# Side-chain replacements in a minibinder against ribosomal protein uL16

The target was large ribosomal subunit protein uL16 from Deinococcus radiodurans.

Target sequence: LLPKRTKFRKQFRGRMTGDAKGGDYVAFGDYGLIAMEPAWIKSNQIEACRIVMSRHFRRGGKIYIRIFPDKPVTKKPAETRMGKGKGAVEYWVSVVKPGRVMFEVAGVTEEQAKEAFRLAGHKLPIQTKMVKREVYDEAQ

Starting binder: GDEEAAEQLEKTYRFAKRLGERTHDDAVELYEKEGPGKPSRKARDMNRRFRRLVRVVIRLDRERERRRQ

Every structure here was computed, and every binding outcome was inferred from those models rather than measured.

1. The first design made the replacement R59Q in helix 2 of the starting binder, which served as the initial reference. Arg59 had no lasting contact with the target. Predicted binding was about the same, and the replacement was not kept. Gln59 found no steady partner either, so the length and charge of this side chain probably mattered little to the interface.

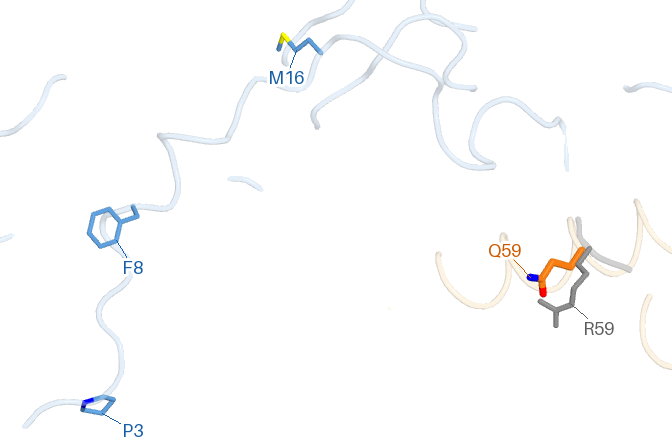
R59Q near target Pro3, Phe8 and Met16, with the old side chain in gray, the new one in orange and target residues in blue. Dashes in these pictures mark polar contacts in a single prediction; the text follows the consensus of the predictions, so the two can differ.

2. R64V put a short, branched side chain near the end of helix 2, where the binder's Arg64 had rested against target Tyr136. This design was predicted to bind about as well as the reference, which stayed in place. Val64 made no steady contact, and the binder's Glu65 and Arg68 also came away from Tyr136, while its Gln69 gained a hydrogen bond to target Glu138. Either the packing around Tyr136 was worth little, or small gains elsewhere made up for it.

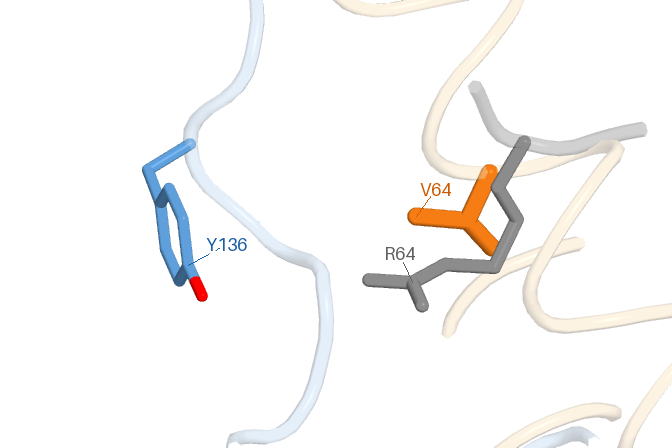
R64V beside target Tyr136.

3. E3D and K38S came together. The binder's Glu3, early in helix 1, had no steady partner, whereas Lys38, in the loop between the helices, lay against target Trp92. The pair left predicted binding essentially unchanged, and neither was carried forward. Asp3 stayed out of the interface, Ser38 still touched Trp92, and the backbone of neighboring Gly37 gained a hydrogen bond to that tryptophan. The loop apparently could meet Trp92 without a long, charged side chain at position 38.

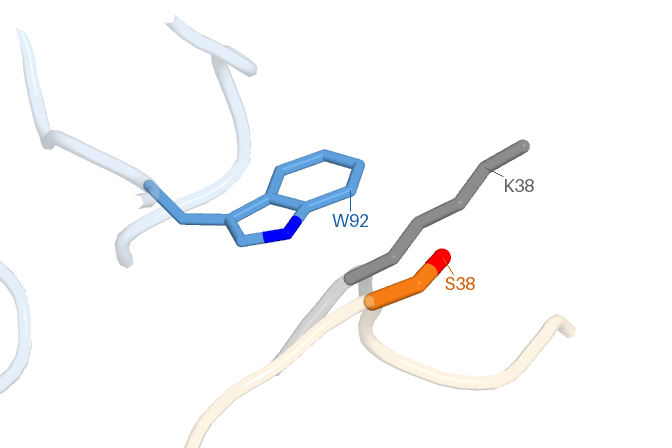
K38S and target Trp92.

4. The next design combined F50Y and E65R in helix 2. The binder's Phe50 had sat against target Phe28 and Arg66, and its Glu65 had touched target Tyr136 while lying near the like charge of Glu134. It was predicted to bind far worse and was dropped. The binder could no longer be placed reliably on the target, so no new contacts could be read. One plausible cause was the added hydroxyl at position 50, which would need both room and a polar partner, but the charge reversal at position 65 could also have been responsible.

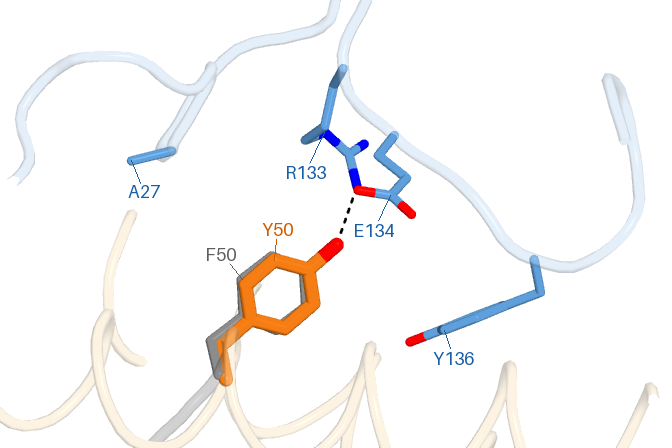
F50Y with target Ala27, Arg133, Glu134 and Tyr136, the earlier binder superimposed on the new pose.

5. With R64F, an aromatic ring took the place of the binder arginine that leaned on target Tyr136. The model indicated worse binding, so Arg64 stayed. Phe64 did not settle against the tyrosine or any other target residue. Among other changes, the binder's Tyr13 lost its hydrogen bond to target Arg133. Valine had also given up the Tyr136 contact without a penalty, so that loss alone was an unlikely explanation. The bulkier ring may instead have disturbed the surroundings, including the Tyr13 bond.

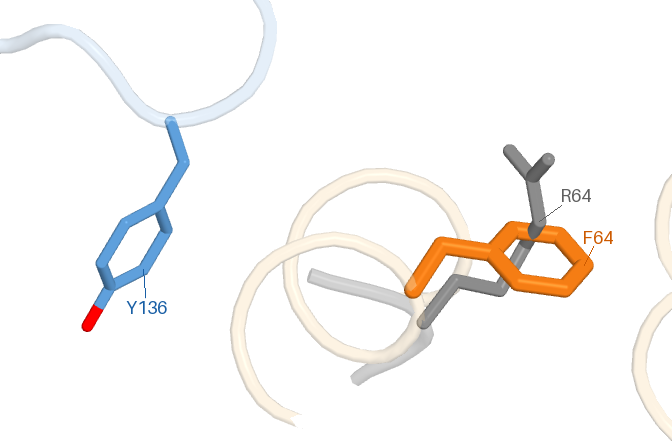
R64F beside target Tyr136.

6. H24W and N47L changed both helices at once. In helix 1, His24 had fitted against Tyr64 and Ile65 on a target strand and hydrogen-bonded to the Ile65 backbone. In helix 2, Asn47 had touched target Phe68. Predicted binding was far worse, and the reference stood. The model gave no trustworthy arrangement of the complex. Tryptophan may have been too large to reproduce the histidine's close approach to the backbone, although its effect could not be separated from that of Leu47.

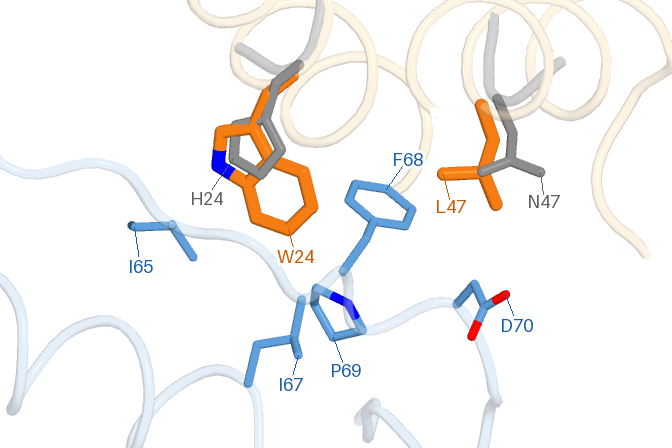
H24W and N47L with target Ile65, Ile67, Phe68, Pro69 and Asp70, the earlier binder overlaid on the new pose.

7. Y13W enlarged an aromatic residue in helix 1, where the binder's Tyr13 had formed a hydrogen bond with target Arg133. The design was predicted to bind worse and was set aside. Trp13 only grazed the arginine. A tyrosine hydroxyl can accept a hydrogen bond from a guanidinium group, whereas the indole NH can only donate, which may explain why the larger ring was a poor substitute. The same bond had disappeared with R64F, adding some support for its importance.

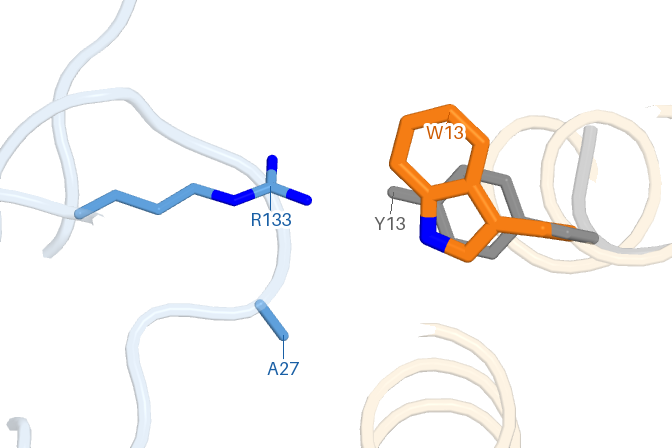
Y13W near target Ala27 and Arg133.

8. E21R and H24G were made about a turn apart in helix 1. The binder's Glu21 had contacted target Phe28 and Tyr64, with a hydrogen bond to the latter, while His24 had lain against Tyr64 and Ile65 and bonded to the Ile65 backbone. The resulting binder was predicted to bind far worse, and neither replacement was kept. Its position on the target was too uncertain to interpret. Glycine removes the histidine's side-chain interactions and tends to destabilize a helix, making it a reasonable suspect, but this design alone could not clear Arg21.

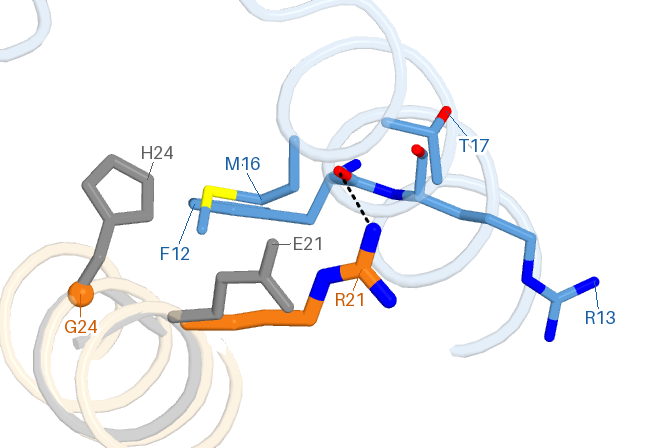
E21R and H24G with target Phe12, Arg13, Met16 and Thr17, the earlier binder superimposed on the new pose.

9. R59L placed a hydrophobic side chain in helix 2, at a binder arginine that had no steady target partner. There was no appreciable change in predicted binding, and Arg59 was retained. Leu59 just brushed target Ala20, while minor contacts came and went elsewhere. Since arginine, glutamine and leucine all fared alike, position 59 seemed too peripheral to have much influence.

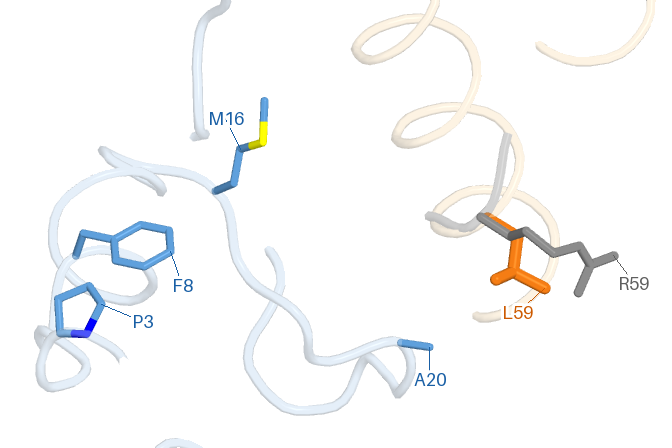
R59L with target Pro3, Phe8, Met16 and Ala20.

10. V54T exchanged a methyl group for a hydroxyl in the middle of helix 2, where the binder's Val54 had contacted target Phe28 and Arg66. This design was predicted to bind better and became the reference. Thr54 stayed against Phe28 but no longer made steady contact with Arg66, and no new hydrogen bond appeared. A residue of similar shape but greater polarity may have suited a site bordered by a charged group, though the contacts themselves did not explain the gain.

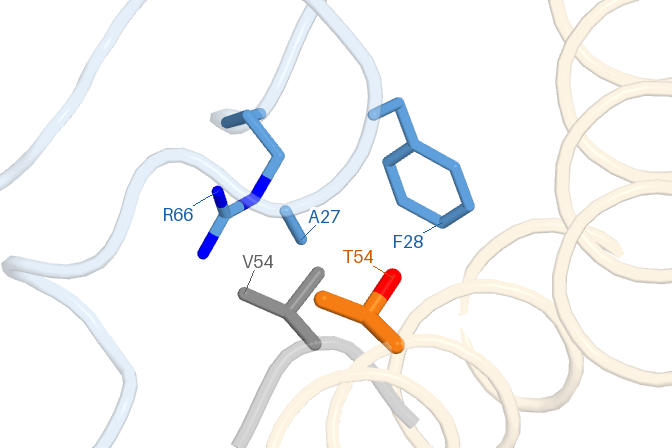
V54T among target Ala27, Phe28 and Arg66.

11. On the Thr54 background, R51L replaced a helix 2 arginine that formed a salt bridge with target Asp70 while also lying near the positive charge of target Arg100. Binding was predicted to be worse, so the arginine remained. Leu51 made only glancing contact with target Arg66 and Arg100. The lost salt bridge probably outweighed any relief of repulsion, and these charged neighbors offered leucine little hydrophobic surface. New contacts near the target's C-terminus evidently did not compensate.

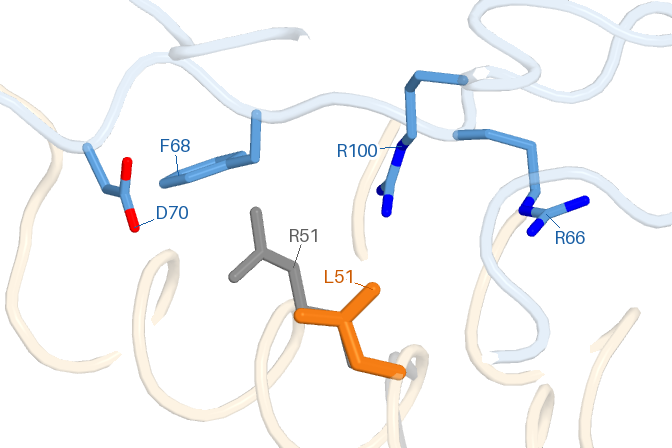
R51L with target Arg66, Phe68, Asp70 and Arg100.

12. E32R and E65L removed acidic residues at opposite ends of the interface. Glu32, in binder helix 1, had lain against target Arg50 and formed a salt bridge with it, but was also close to the like-charged Glu47. Glu65, in helix 2, had touched target Tyr136. The pair was predicted to bind better, and both joined Thr54 in the new reference. Arg32 still lay against Arg50 despite their shared charge, and Leu65 only skimmed target Tyr25 and Glu134. Removing negative charge near target Glu47 and Glu134 may have helped, but neither replacement was tested alone, so the credit could not be assigned.

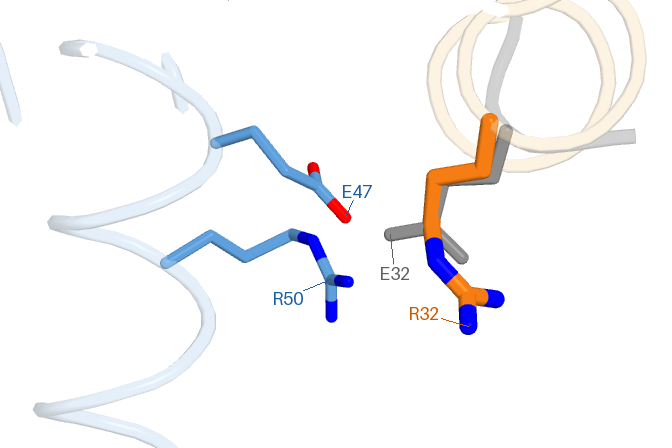
E32R with target Glu47 and Arg50.

13. H24L was a single replacement of the helix 1 histidine that nestled against target Tyr64 and Ile65 and hydrogen-bonded to the Ile65 backbone. The prediction was for far worse binding, and His24 was kept. No dependable binding mode emerged, and this time position 24 alone was responsible. Leucine offers hydrophobic bulk but has neither a flat ring nor a hydrogen-bonding group on its side chain. A need for histidine's particular size and polarity would also fit the earlier designs containing tryptophan and glycine.

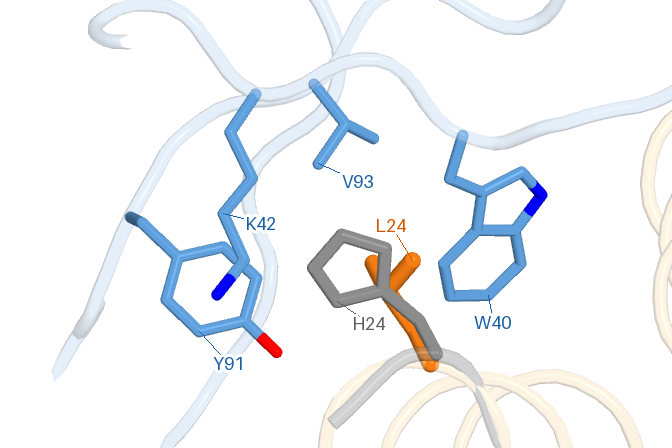
H24L with target Trp40, Lys42, Tyr91 and Val93, the earlier binder overlaid on the new pose.

14. E21R was next made by itself, reversing the charge of the helix 1 glutamate that touched target Phe28 and Tyr64 and hydrogen-bonded to Tyr64. The design was predicted to bind much like the reference and was not adopted. Arg21 kept both the packing and the hydrogen bond with Tyr64, though not the Phe28 contact. Because a tyrosine hydroxyl can donate or accept, either long polar side chain could presumably serve. This pointed to H24G as the main problem in design 8, although the reference had changed since then.

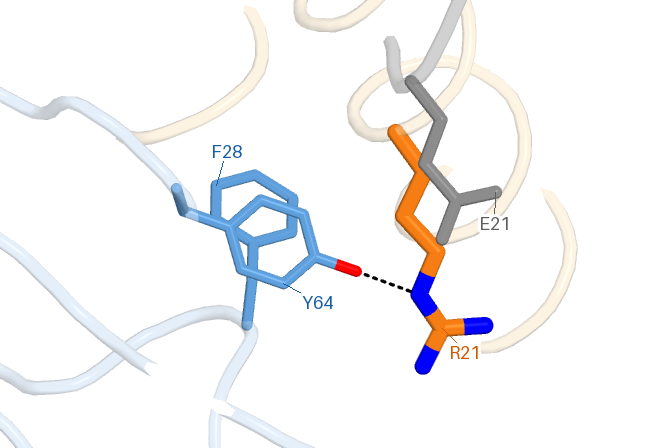
E21R beside target Phe28 and Tyr64.

15. P36G swapped a rigid residue for a flexible one in the binder's connecting loop, where Pro36 made only slight contact with target Ser43. Predicted binding was slightly better, and this design became the reference. Gly36 had no steady partner, and the binder's Tyr31 lost its hydrogen bond to the Ser43 backbone, so the local contacts did not account for the small gain. A freer loop may have let the helices settle more comfortably.

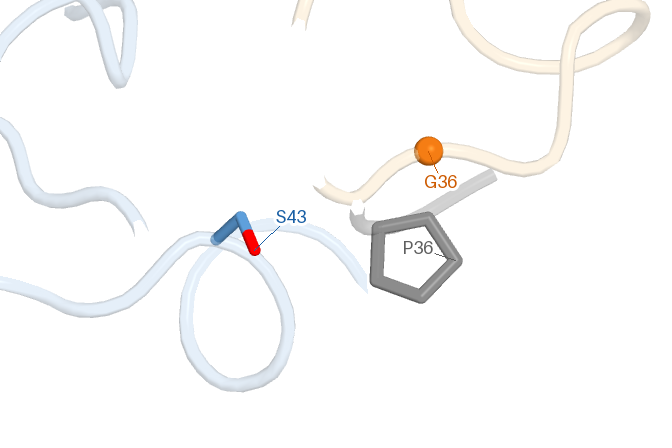
P36G near target Ser43.

16. K17F introduced an aromatic ring into helix 1. The binder's Lys17 had lain along target Phe28 and hydrogen-bonded to its backbone, close to the like charge of target Arg133. The design was predicted to bind neither better nor worse to any real degree, and Lys17 stayed. Phe17 kept contact with Phe28 but lost the hydrogen bond. Elsewhere, binder Glu21 left Phe28, and binder Arg32 lost a salt bridge to target Glu47 that was present in the reference. Aromatic packing and reduced repulsion may have roughly balanced these losses.

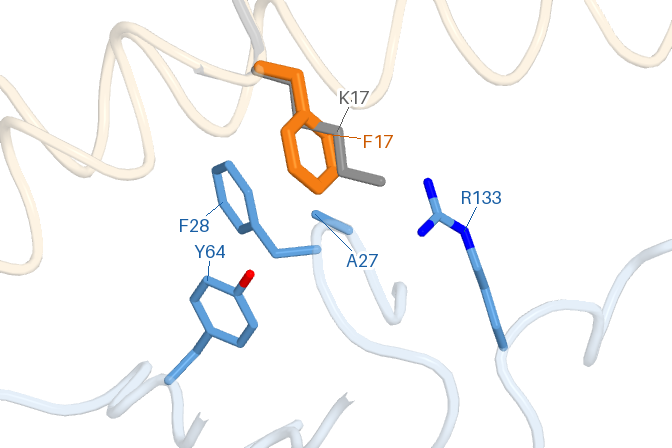
K17F with target Ala27, Phe28, Tyr64 and Arg133.

The best overall was design 15, carrying E32R, P36G, V54T and E65L. It was predicted to bind far better than the starting binder, and its interface was modelled with confidence.

Final binder: GDEEAAEQLEKTYRFAKRLGERTHDDAVELYRKEGGGKPSRKARDMNRRFRRLTRVVIRLDRERLRRRQ

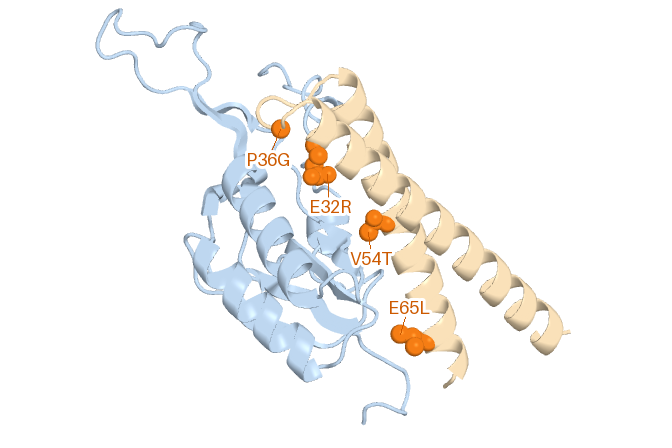
The whole final complex, with the target in pale blue, the binder in pale orange and the side chains that differ from the start as orange spheres.

The predictions favored a binder that met the target's Lys62 to Ile65 strand with well-placed polar groups on helix 1. The clearest requirement was His24, a compact ring bonded to the backbone of target Ile65. Beside it, binder position 21 accepted either glutamate or arginine as a partner for target Tyr64, and Asp25, which was never varied, paired with target Lys62. Earlier in the helix, tyrosine was preferred to tryptophan at position 13, probably for its hydrogen bond to target Arg133.

Helix 2 and the loop supplied much of the modelled packing. The binder's Phe50, Thr54 and Val57 gathered around target Phe28, with threonine favored over valine at position 54. Its Ile58, Asp61 and Arg62 covered target Tyr25, and Asp61 also formed a salt bridge with Arg133. Binder Tyr31, Pro39 and Asn47 met target Phe68, while Lys38 and Pro39 lay against Trp92. Most of these were never replaced singly, so their roles rested on the structures alone. Arginine was favored over leucine at binder position 51, near target Asp70. Arg32 and Leu65 were favored as a pair, reaching target Glu47 and Tyr136 respectively in the final model, and Gly36 added a little.

The predictions argued against replacing His24, trading the polar interactions of Tyr13 or Arg51 for hydrophobic bulk, putting phenylalanine at binder position 64, or combining F50Y with E65R. Binder positions 3, 17, 38 and 59 tolerated the replacements tried but gained nothing from them.